User: What surface does this nanobody cover on its target, an archaeal helix-turn-helix type 11 domain-containing protein?

Target: MSIQEKIKDILMQHIGKDNAIPSVEIANQLGIDAGSSKVTIRRKIKKTMIEYELPFASTNKGYYLKTIRF

Starting nanobody: QVQLQESGGGLVQAGGSLRLSCTASGRTSRTNQMGWFRQAPGKDREFVAAIVTGLGISDNAGSVKGRFTISRDNAKNTVYLQMNSLKPEDTAVYYCAASRRIGVTRVEDYDYWGQGTQVTVSS

The predicted pose of the binder on its target:
């Protein structure tokens, strides 16, 4: 499973702006040391958001999946 | 490339039940929503139900709400359509479909399709 796929799976569990997950917490769940390179984890997250046709979004508090309306 | 294989179709009396299954195989990393459509003779293919892969979020067409339930076994890459209180109007070929998108209900929103399974509901 690629890192982008793992990030996608994490973001899918965080539905709505109020449930946004910070990049540091995403790094923690992946077992990646985010302390030395916060830019690197954010770059990986942005790549995931571009790569998938899913309604991801971000705020200053983190990243989330927009509420799904059928 | 994703392959979808339906099973569970058949003949049933009105008021009866059937459970359809659809197993996804191949490159399933981008099958983010799976669902069921149906096509009755002489009619267009119509949305029945869908479920977001890895989440419990689902939706049903109004005509089947309360009678049909979609569910998923993530370990088996399999979705199910439990069809209860079947009516002759439910007679159709049922197609499994998968999409790279979520929150979608139109035929053109789905990227992969199964061959279909016949469901026939007799009076």
């Amino acid at each position: 499973m690629s890192i982008q796929e793992k990030i996608k799976d994490i973001l899918m569990q965080h539905i709505g702006k109020d449930n946004a997950i910070p990049s540091v917490e995403i790094a923690n769940q992946l077992g990646i040391d985010a302390g030395s390179s916060k830019v690197t984890i954010r770059r990986k997250i942005k790549k995931t958001m571009i790569e998938y046709e899913l309604p991801f979004a971000s705020t200053n508090k983190g990243y989330y999946l927009k509420t799904i309306r059928f | 490339q994703v392959q979808l294989q339906e099973s569970g179709g058949g003949l049933v009396q009105a008021g009866g039940s059937l459970r359809l299954s659809c197993t996804a195989s191949g490159r399933t990393s981008r099958t983010n929503q799976m669902g069921w459509f149906r096509q009755a003779p002489g009619k267009d293919r119509e949305f029945v139900a869908a479920i977001v892969t890895g989440l419990g979020i689902s939706d049903n067409a109004g005509s089947v709400k309360g009678r049909f339930t979609i569910s998923r076994d993530n370990a088996k890459n399999t979705v199910y359509l439990q069809m209860n209180s079947l009516k002759p109007e439910d007679t159709a070929v049922y197609y499994c479909a998968a999409s790279r998108r979520i929150g979608v209900t139109r035929v053109e929103d789905y990227d992969y399709w199964g061959q279909g399974t016949q469901v026939t509901v007799s009076s």

Advisor: It covers a hydrophobic patch formed by the target's Met12, Ile15, Leu54, Pro55, Leu65, Ile68 and Phe70, bordered by the charged Lys8, Glu51 and Glu53. Numbering is sequential along each chain, without an antibody scheme. All structures and outcomes here are computed rather than measured, so real binding may differ. Each trial modifies the incumbent, the best design so far.

User: True or false: changing the binder's arginine 100 to lysine and valine 104 to alanine loosens binding.

Advisor: True, as predicted. In CDR3, Arg100 forms a salt bridge with the target's Glu53, which the shorter lysine only grazes. Position 104 just brushes target Phe70 either way, so the lost bridge is the likelier cause.

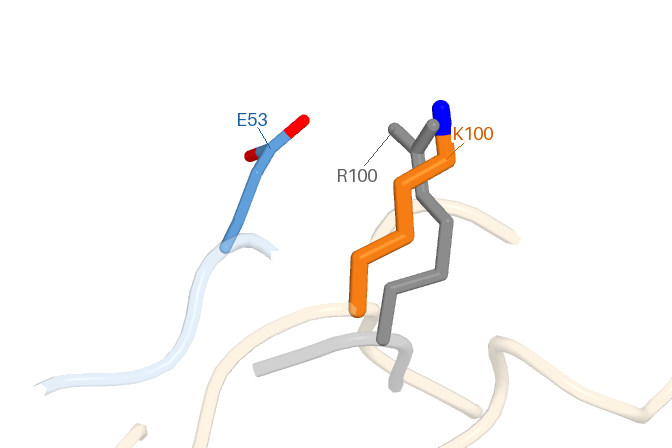
Arginine 100 to lysine near target Glu53, with the old side chain gray, the new orange and the target's residues blue. The close-ups each come from a single predicted structure, whose polar contacts are dashed; only those that persist from model to model count as bonds in the text.

User: If the binder acquires asparagine 32 to aspartate, which way does binding move?

Advisor: Upward, the model predicts. This CDR1 residue's hydrogen bond to target Lys8 becomes a salt bridge, and it still rests against target Leu54. Complementary charge probably explains the gain. Binder Ser29 also gains a hydrogen bond to target Glu5, and binder Val52 meets target Phe70. This variant becomes the incumbent.

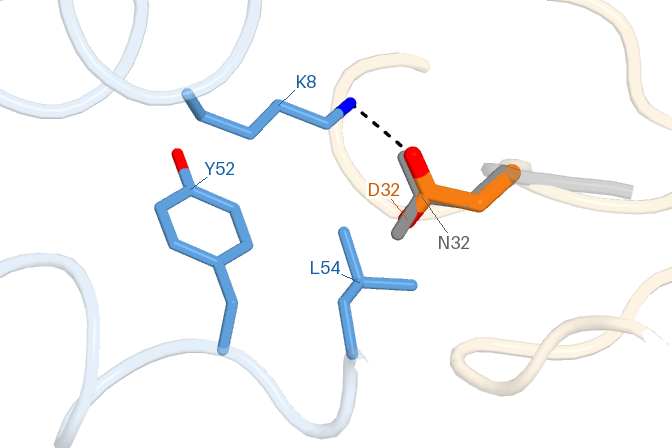
Asparagine 32 to aspartate with target Lys8, Tyr52 and Leu54.

User: Is serine 29 to asparagine with serine 58 to aspartate an improvement or a regression?

Advisor: A large predicted regression. Binder Asn29 keeps serine's contacts with target Glu5 and Lys8 and adds a hydrogen bond to target Tyr52. Position 58, in CDR2, skims target Phe70 before and after. These contacts don't explain the drop.

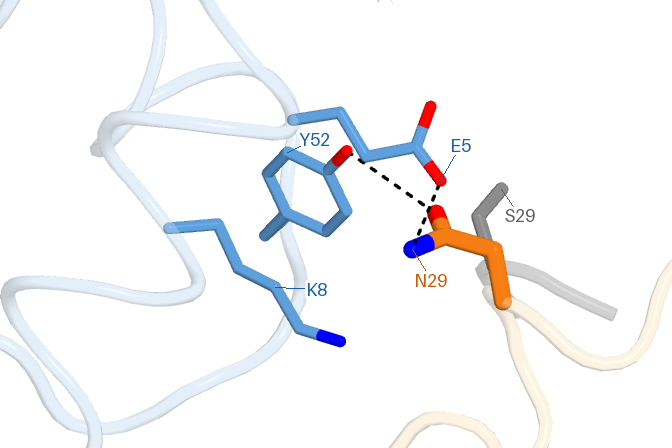
Serine 29 to asparagine with target Glu5, Lys8 and Tyr52.

User: True or false: arginine 100 to tyrosine with glycine 103 to glutamate weakens binding.

Advisor: True, greatly, in the prediction, and no reliable complex emerges. Tyrosine cannot reproduce the salt bridge to target Glu53, while glutamate adds bulk and charge where CDR3 passes target Ile68, Arg69 and Phe70. Either could be responsible.

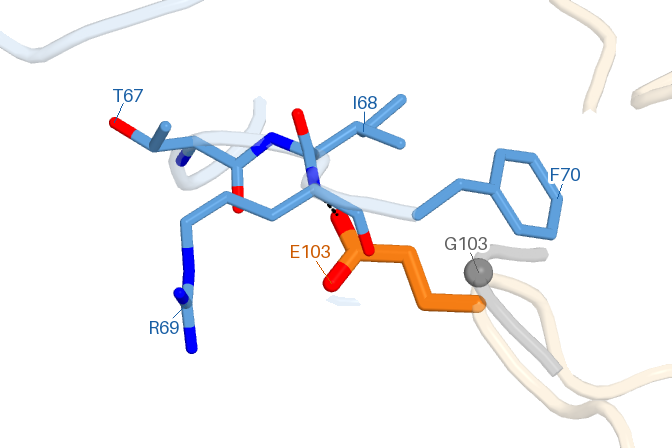
Glycine 103 to glutamate beside target Thr67, Ile68, Arg69 and Phe70.

User: Suppose the incumbent takes serine 29 to histidine and leucine 55 to asparagine. Where does binding go?

Advisor: Up, by prediction. Binder His29 lies against target Glu5 but gives up serine's hydrogen bonds. In CDR2, Leu55 rested on target Met12 and Ile15; Asn55 keeps the Ile15 contact and hydrogen-bonds to Met12's backbone. Binder Asp32 and Val52 now touch Met12, with Val52 leaving Phe70, and binder Gly54's backbone bonds to target Gln13. CDR2 may sit better against this helix, though neither substitution is tested alone. Both carry forward.

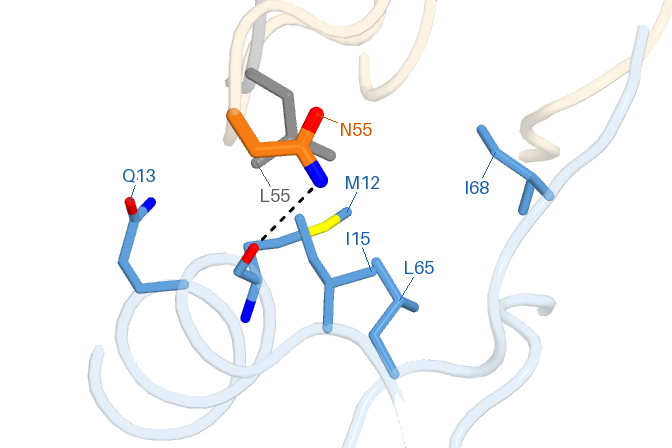
Leucine 55 to asparagine with target Met12, Gln13 and Ile15.

User: Is aspartate 59 to serine with glycine 103 to arginine better or worse?

Advisor: Far worse, as modelled. Binder position 59 still touches target Phe70, and Arg103 lies along target Ile68 to Phe70, hydrogen-bonding to Arg69's backbone. But binder Asp32 and Val52 lose Met12, and binder Ile102 loses Ile68. The new contacts seem to come at the expense of the central fit.

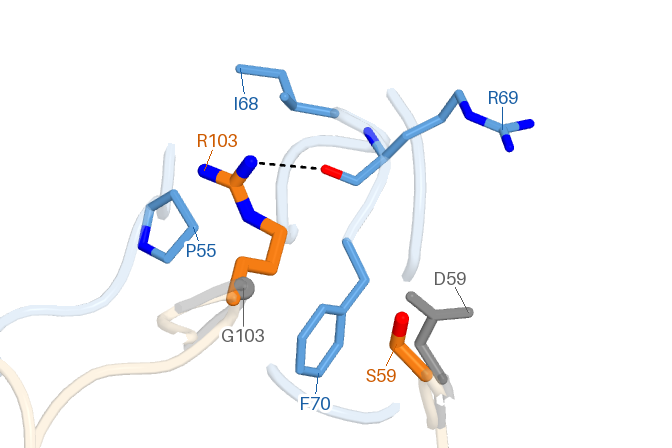
Glycine 103 to arginine and aspartate 59 to serine near target Ile68, Arg69 and Phe70.

User: True or false: serine 58 to alanine with glycine 103 to asparagine binds less tightly.

Advisor: True, by a wide predicted margin. Binder Ala58 remains peripheral, while Asn103 meets target Ile68 and bonds to Arg69's backbone. Again, binder Asp32 and Val52 let go of Met12.

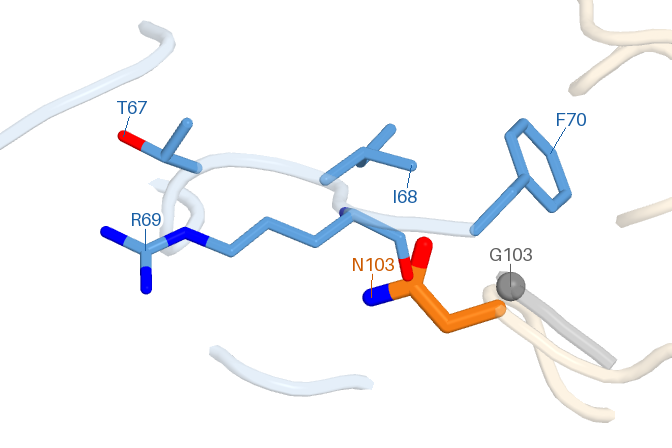
Glycine 103 to asparagine beside target Ile68, Arg69 and Phe70.

User: With arginine 101 to asparagine and isoleucine 102 to arginine, which way does binding move?

Advisor: Sharply downward, the model suggests, with no dependable pose. Binder Arg101 only grazes target Glu53 and Leu54, but Ile102 nestles among target Leu54, Pro55, Leu65 and Ile68. Burying a charge there would probably be costly.

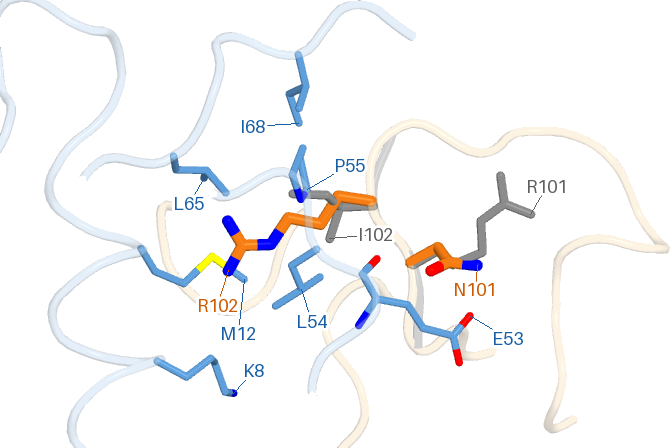
Isoleucine 102 to arginine and arginine 101 to asparagine, overlaid on the earlier pose, near target Glu53, Leu54, Pro55, Leu65 and Ile68.

User: Is arginine 101 to asparagine alone an improvement or a regression?

Advisor: A predicted regression, though a milder one, suggesting Arg102 added damage in the previous trial. Binder position 101 still has little contact, yet Arg100 loses its bridge to target Glu53 and Asp32 loses target Met12. Arg101 may help position its neighbour.

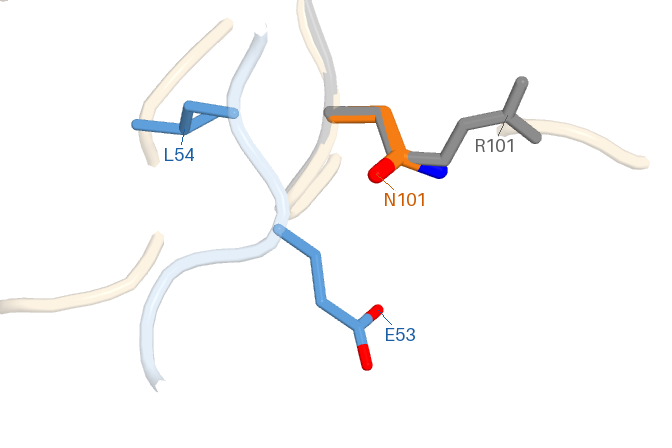
Arginine 101 to asparagine near target Glu53 and Leu54.

User: True or false: isoleucine 57 to valine with glycine 103 to asparagine loosens binding.

Advisor: True, substantially, as computed. Binder Val57 preserves the CDR2 contact with target Ile68, and Asn103 presses against Ile68 and Arg69. However, binder Asp32 and Val52 lose Met12, and binder Thr105 loses Phe70. The recurring loss casts suspicion on position 103.

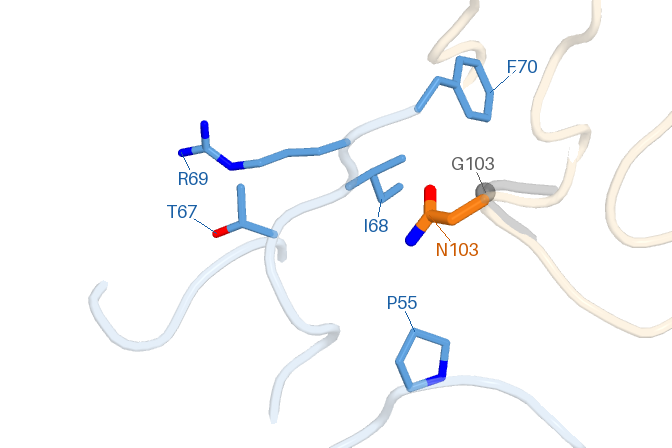
Glycine 103 to asparagine near target Pro55, Ile68, Arg69 and Phe70.

User: If the incumbent acquires asparagine 55 to methionine and isoleucine 57 to tryptophan, what happens to binding?

Advisor: It is expected to fall steeply, and the binder's placement is uncertain. Methionine lacks asparagine's amide for bonding to target Met12's backbone, and tryptophan may be too large for isoleucine's place against target Ile68.

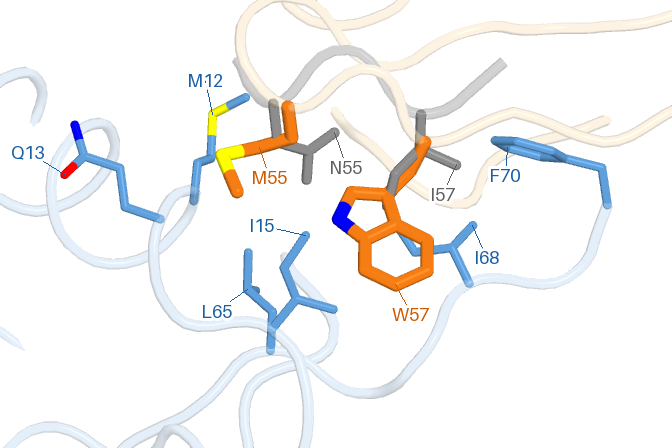
Asparagine 55 to methionine and isoleucine 57 to tryptophan near target Met12, Ile15 and Ile68.

User: Is asparagine 55 to aspartate with glycine 103 to alanine a gain or a loss?

Advisor: A large predicted loss, without a trustworthy structure. Aspartate resembles asparagine in shape but cannot donate a hydrogen bond, which may matter at target Met12's backbone. Even alanine's methyl might also disturb CDR3.

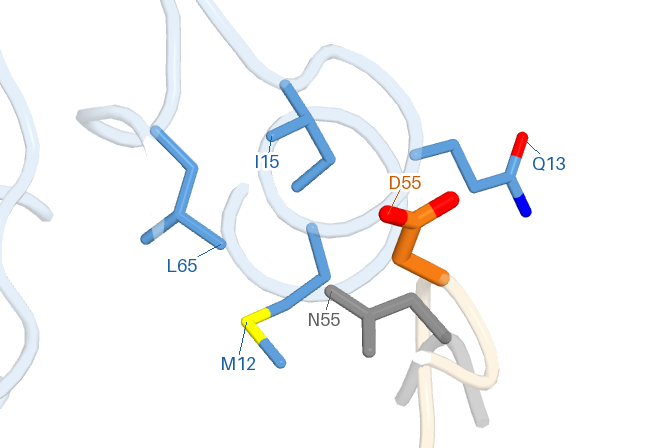
Asparagine 55 to aspartate with target Met12, Gln13 and Ile15.

User: True or false: glycine 54 to threonine with serine 58 to proline weakens binding.

Advisor: True, the predicted weakening is severe, and the pose is unresolved. Binder Gly54 bonds to target Gln13 through its backbone, while Ser58 hardly reaches Phe70. Both substitutions restrict backbone freedom and could reshape CDR2.

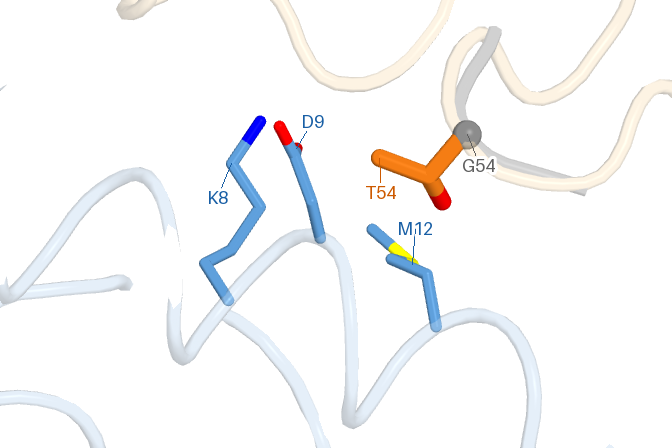
Glycine 54 to threonine, overlaid on the earlier pose, near target Lys8, Asp9 and Met12.

User: Where do aspartate 59 to valine and isoleucine 102 to tryptophan take binding?

Advisor: Far down, in the prediction, with no credible placement. Binder Asp59 had lain against target Phe70. Tryptophan keeps position 102 hydrophobic, but may overfill the space between target Leu54, Pro55, Leu65 and Ile68.

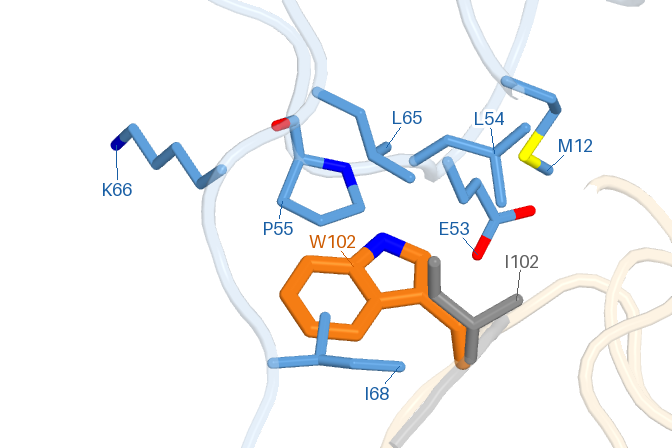
Isoleucine 102 to tryptophan, overlaid on the earlier pose, among target Leu54, Pro55, Leu65 and Ile68.

User: Is glutamine 33 to isoleucine with serine 58 to phenylalanine an improvement or a regression?

Advisor: A major modelled regression, leaving the complex ill-defined. In CDR1, Gln33 rests against target Phe70, which binder Ser58 only skims. More hydrophobic side chains might seem to suit that ring, but their shapes may not fit.

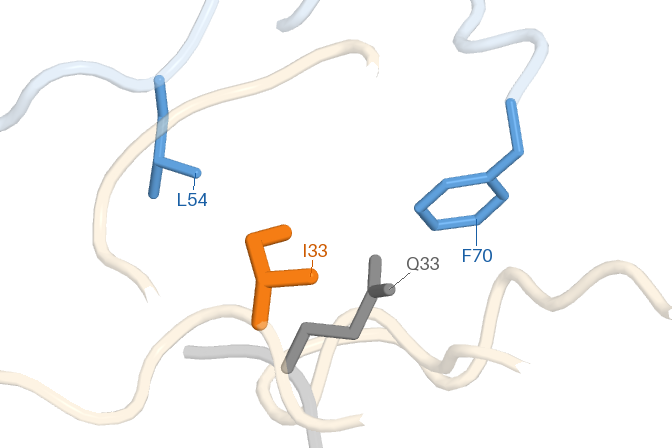
Glutamine 33 to isoleucine near target Leu54 and Phe70.

User: True or false: isoleucine 57 to tryptophan with isoleucine 102 to tyrosine binds less tightly.

Advisor: True, much less by prediction, and the model cannot settle on a pose. Both binder isoleucines touch target Ile68, so aromatic replacements plausibly crowd the same patch.

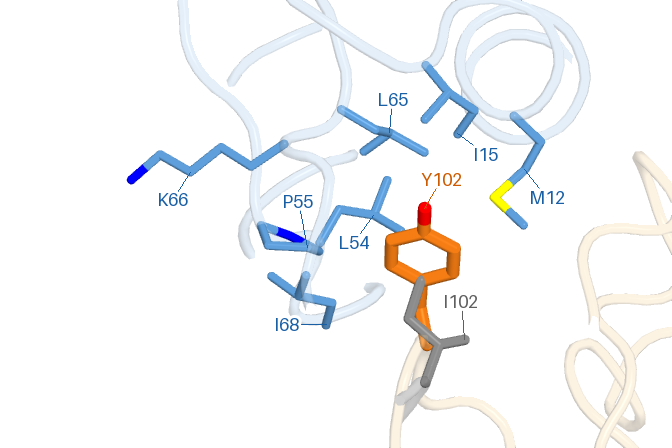
Isoleucine 102 to tyrosine among target Leu54, Pro55, Leu65 and Ile68.

User: If the only substitution is serine 58 to isoleucine, which way does binding move?

Advisor: Steeply downward, as computed, with no reliable pose. Binder Ser58's faint contact with target Phe70 doesn't explain this. Since every variant replacing it fares badly, serine may support CDR2's shape.

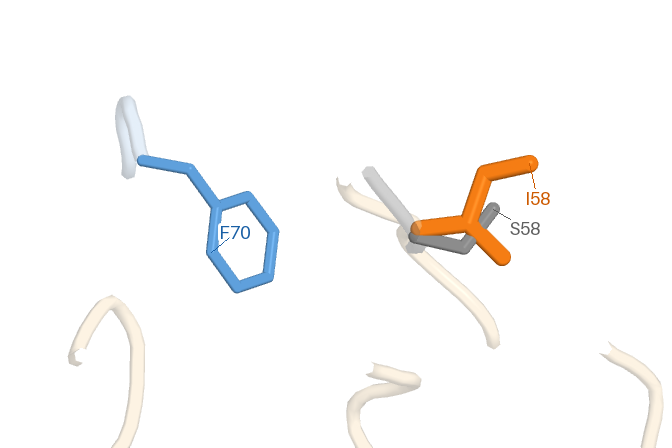
Serine 58 to isoleucine, overlaid on the earlier pose, near target Phe70.

User: Is glutamine 33 to leucine with arginine 101 to isoleucine better or worse?

Advisor: Much worse in the model, which cannot place it with confidence. The pair alters the binder's contact with target Phe70 and removes a positive charge near target Glu53. Their separate effects are unknown.

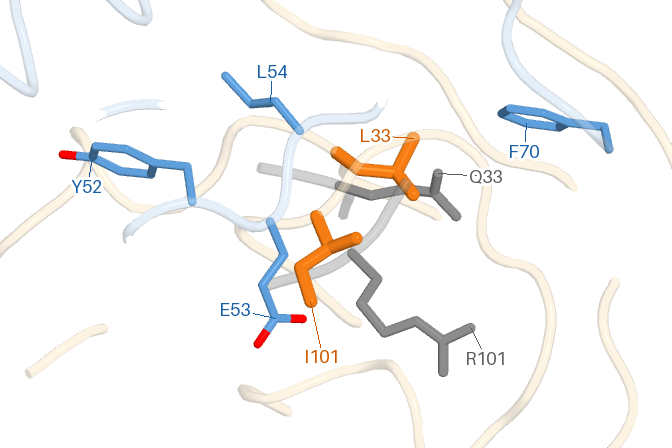
Arginine 101 to isoleucine and glutamine 33 to leucine near target Glu53, Leu54 and Phe70.

User: True or false: glycine 103 to valine loosens binding.

Advisor: True, with a large predicted drop. Binder Val103 now contacts target Ile68 and Phe70, and binder Ala50 and Ile57 also reach Phe70, but Asp32 and Val52 again lose Met12. This isolated substitution suggests that a side chain at 103 shifts the binder away from the target's first helix.

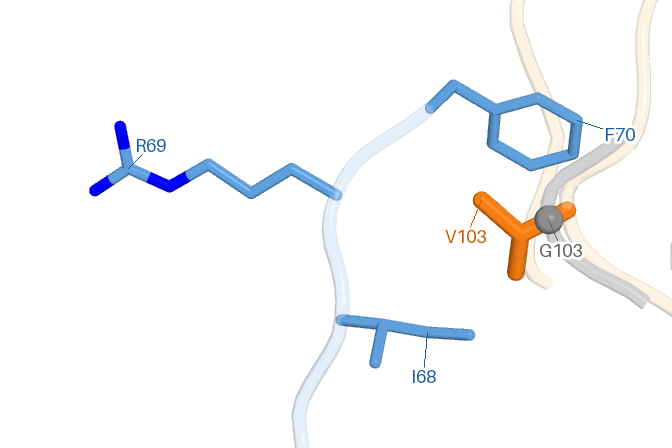
Glycine 103 to valine beside target Ile68, Arg69 and Phe70.

User: Which design is best overall, and what does this target want?

Advisor: The best carries asparagine 32 to aspartate, serine 29 to histidine and leucine 55 to asparagine. It is predicted to bind far better than the start, with moderate confidence in its interface.

Final nanobody: QVQLQESGGGLVQAGGSLRLSCTASGRTHRTDQMGWFRQAPGKDREFVAAIVTGNGISDNAGSVKGRFTISRDNAKNTVYLQMNSLKPEDTAVYYCAASRRIGVTRVEDYDYWGQGTQVTVSS

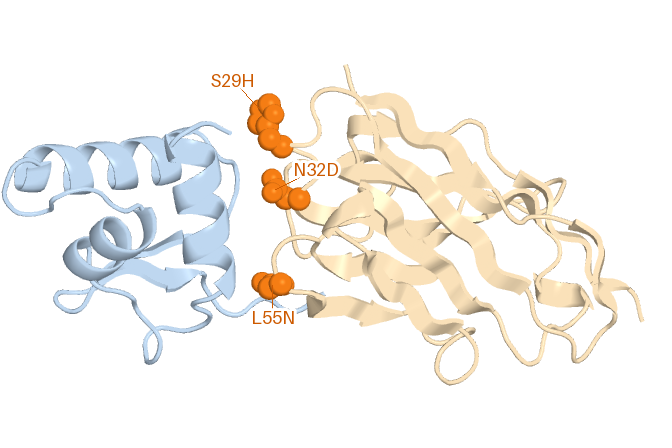
The final complex, with the target pale blue, the binder pale orange and side chains differing from the start as orange spheres.

The predictions favor a medium-sized aliphatic centre, with binder Ile102 among target Leu54, Pro55, Leu65 and Ile68, and binder Ile57 against Ile68. Around it they favor complementary charges: binder Asp32 for target Lys8, and binder Arg30 and Arg100 for target Glu53. Along the target's first helix, the preferred design sets His29 against Glu5, Val52 against Met12, and an amide at 55 to bond with Met12's backbone. Binder Gln33, Asp59 and Thr105 cover target Phe70.

They also favor keeping binder Ser58, Arg101 and Gly103 despite their scant contacts, and, less certainly, Gly54. Variants with aromatics at 57, or aromatics or charge at 102, fare poorly, though always alongside another substitution. Above all, the predictions argue against gaining contacts at the target's C-terminal tail at the cost of the hold on Met12.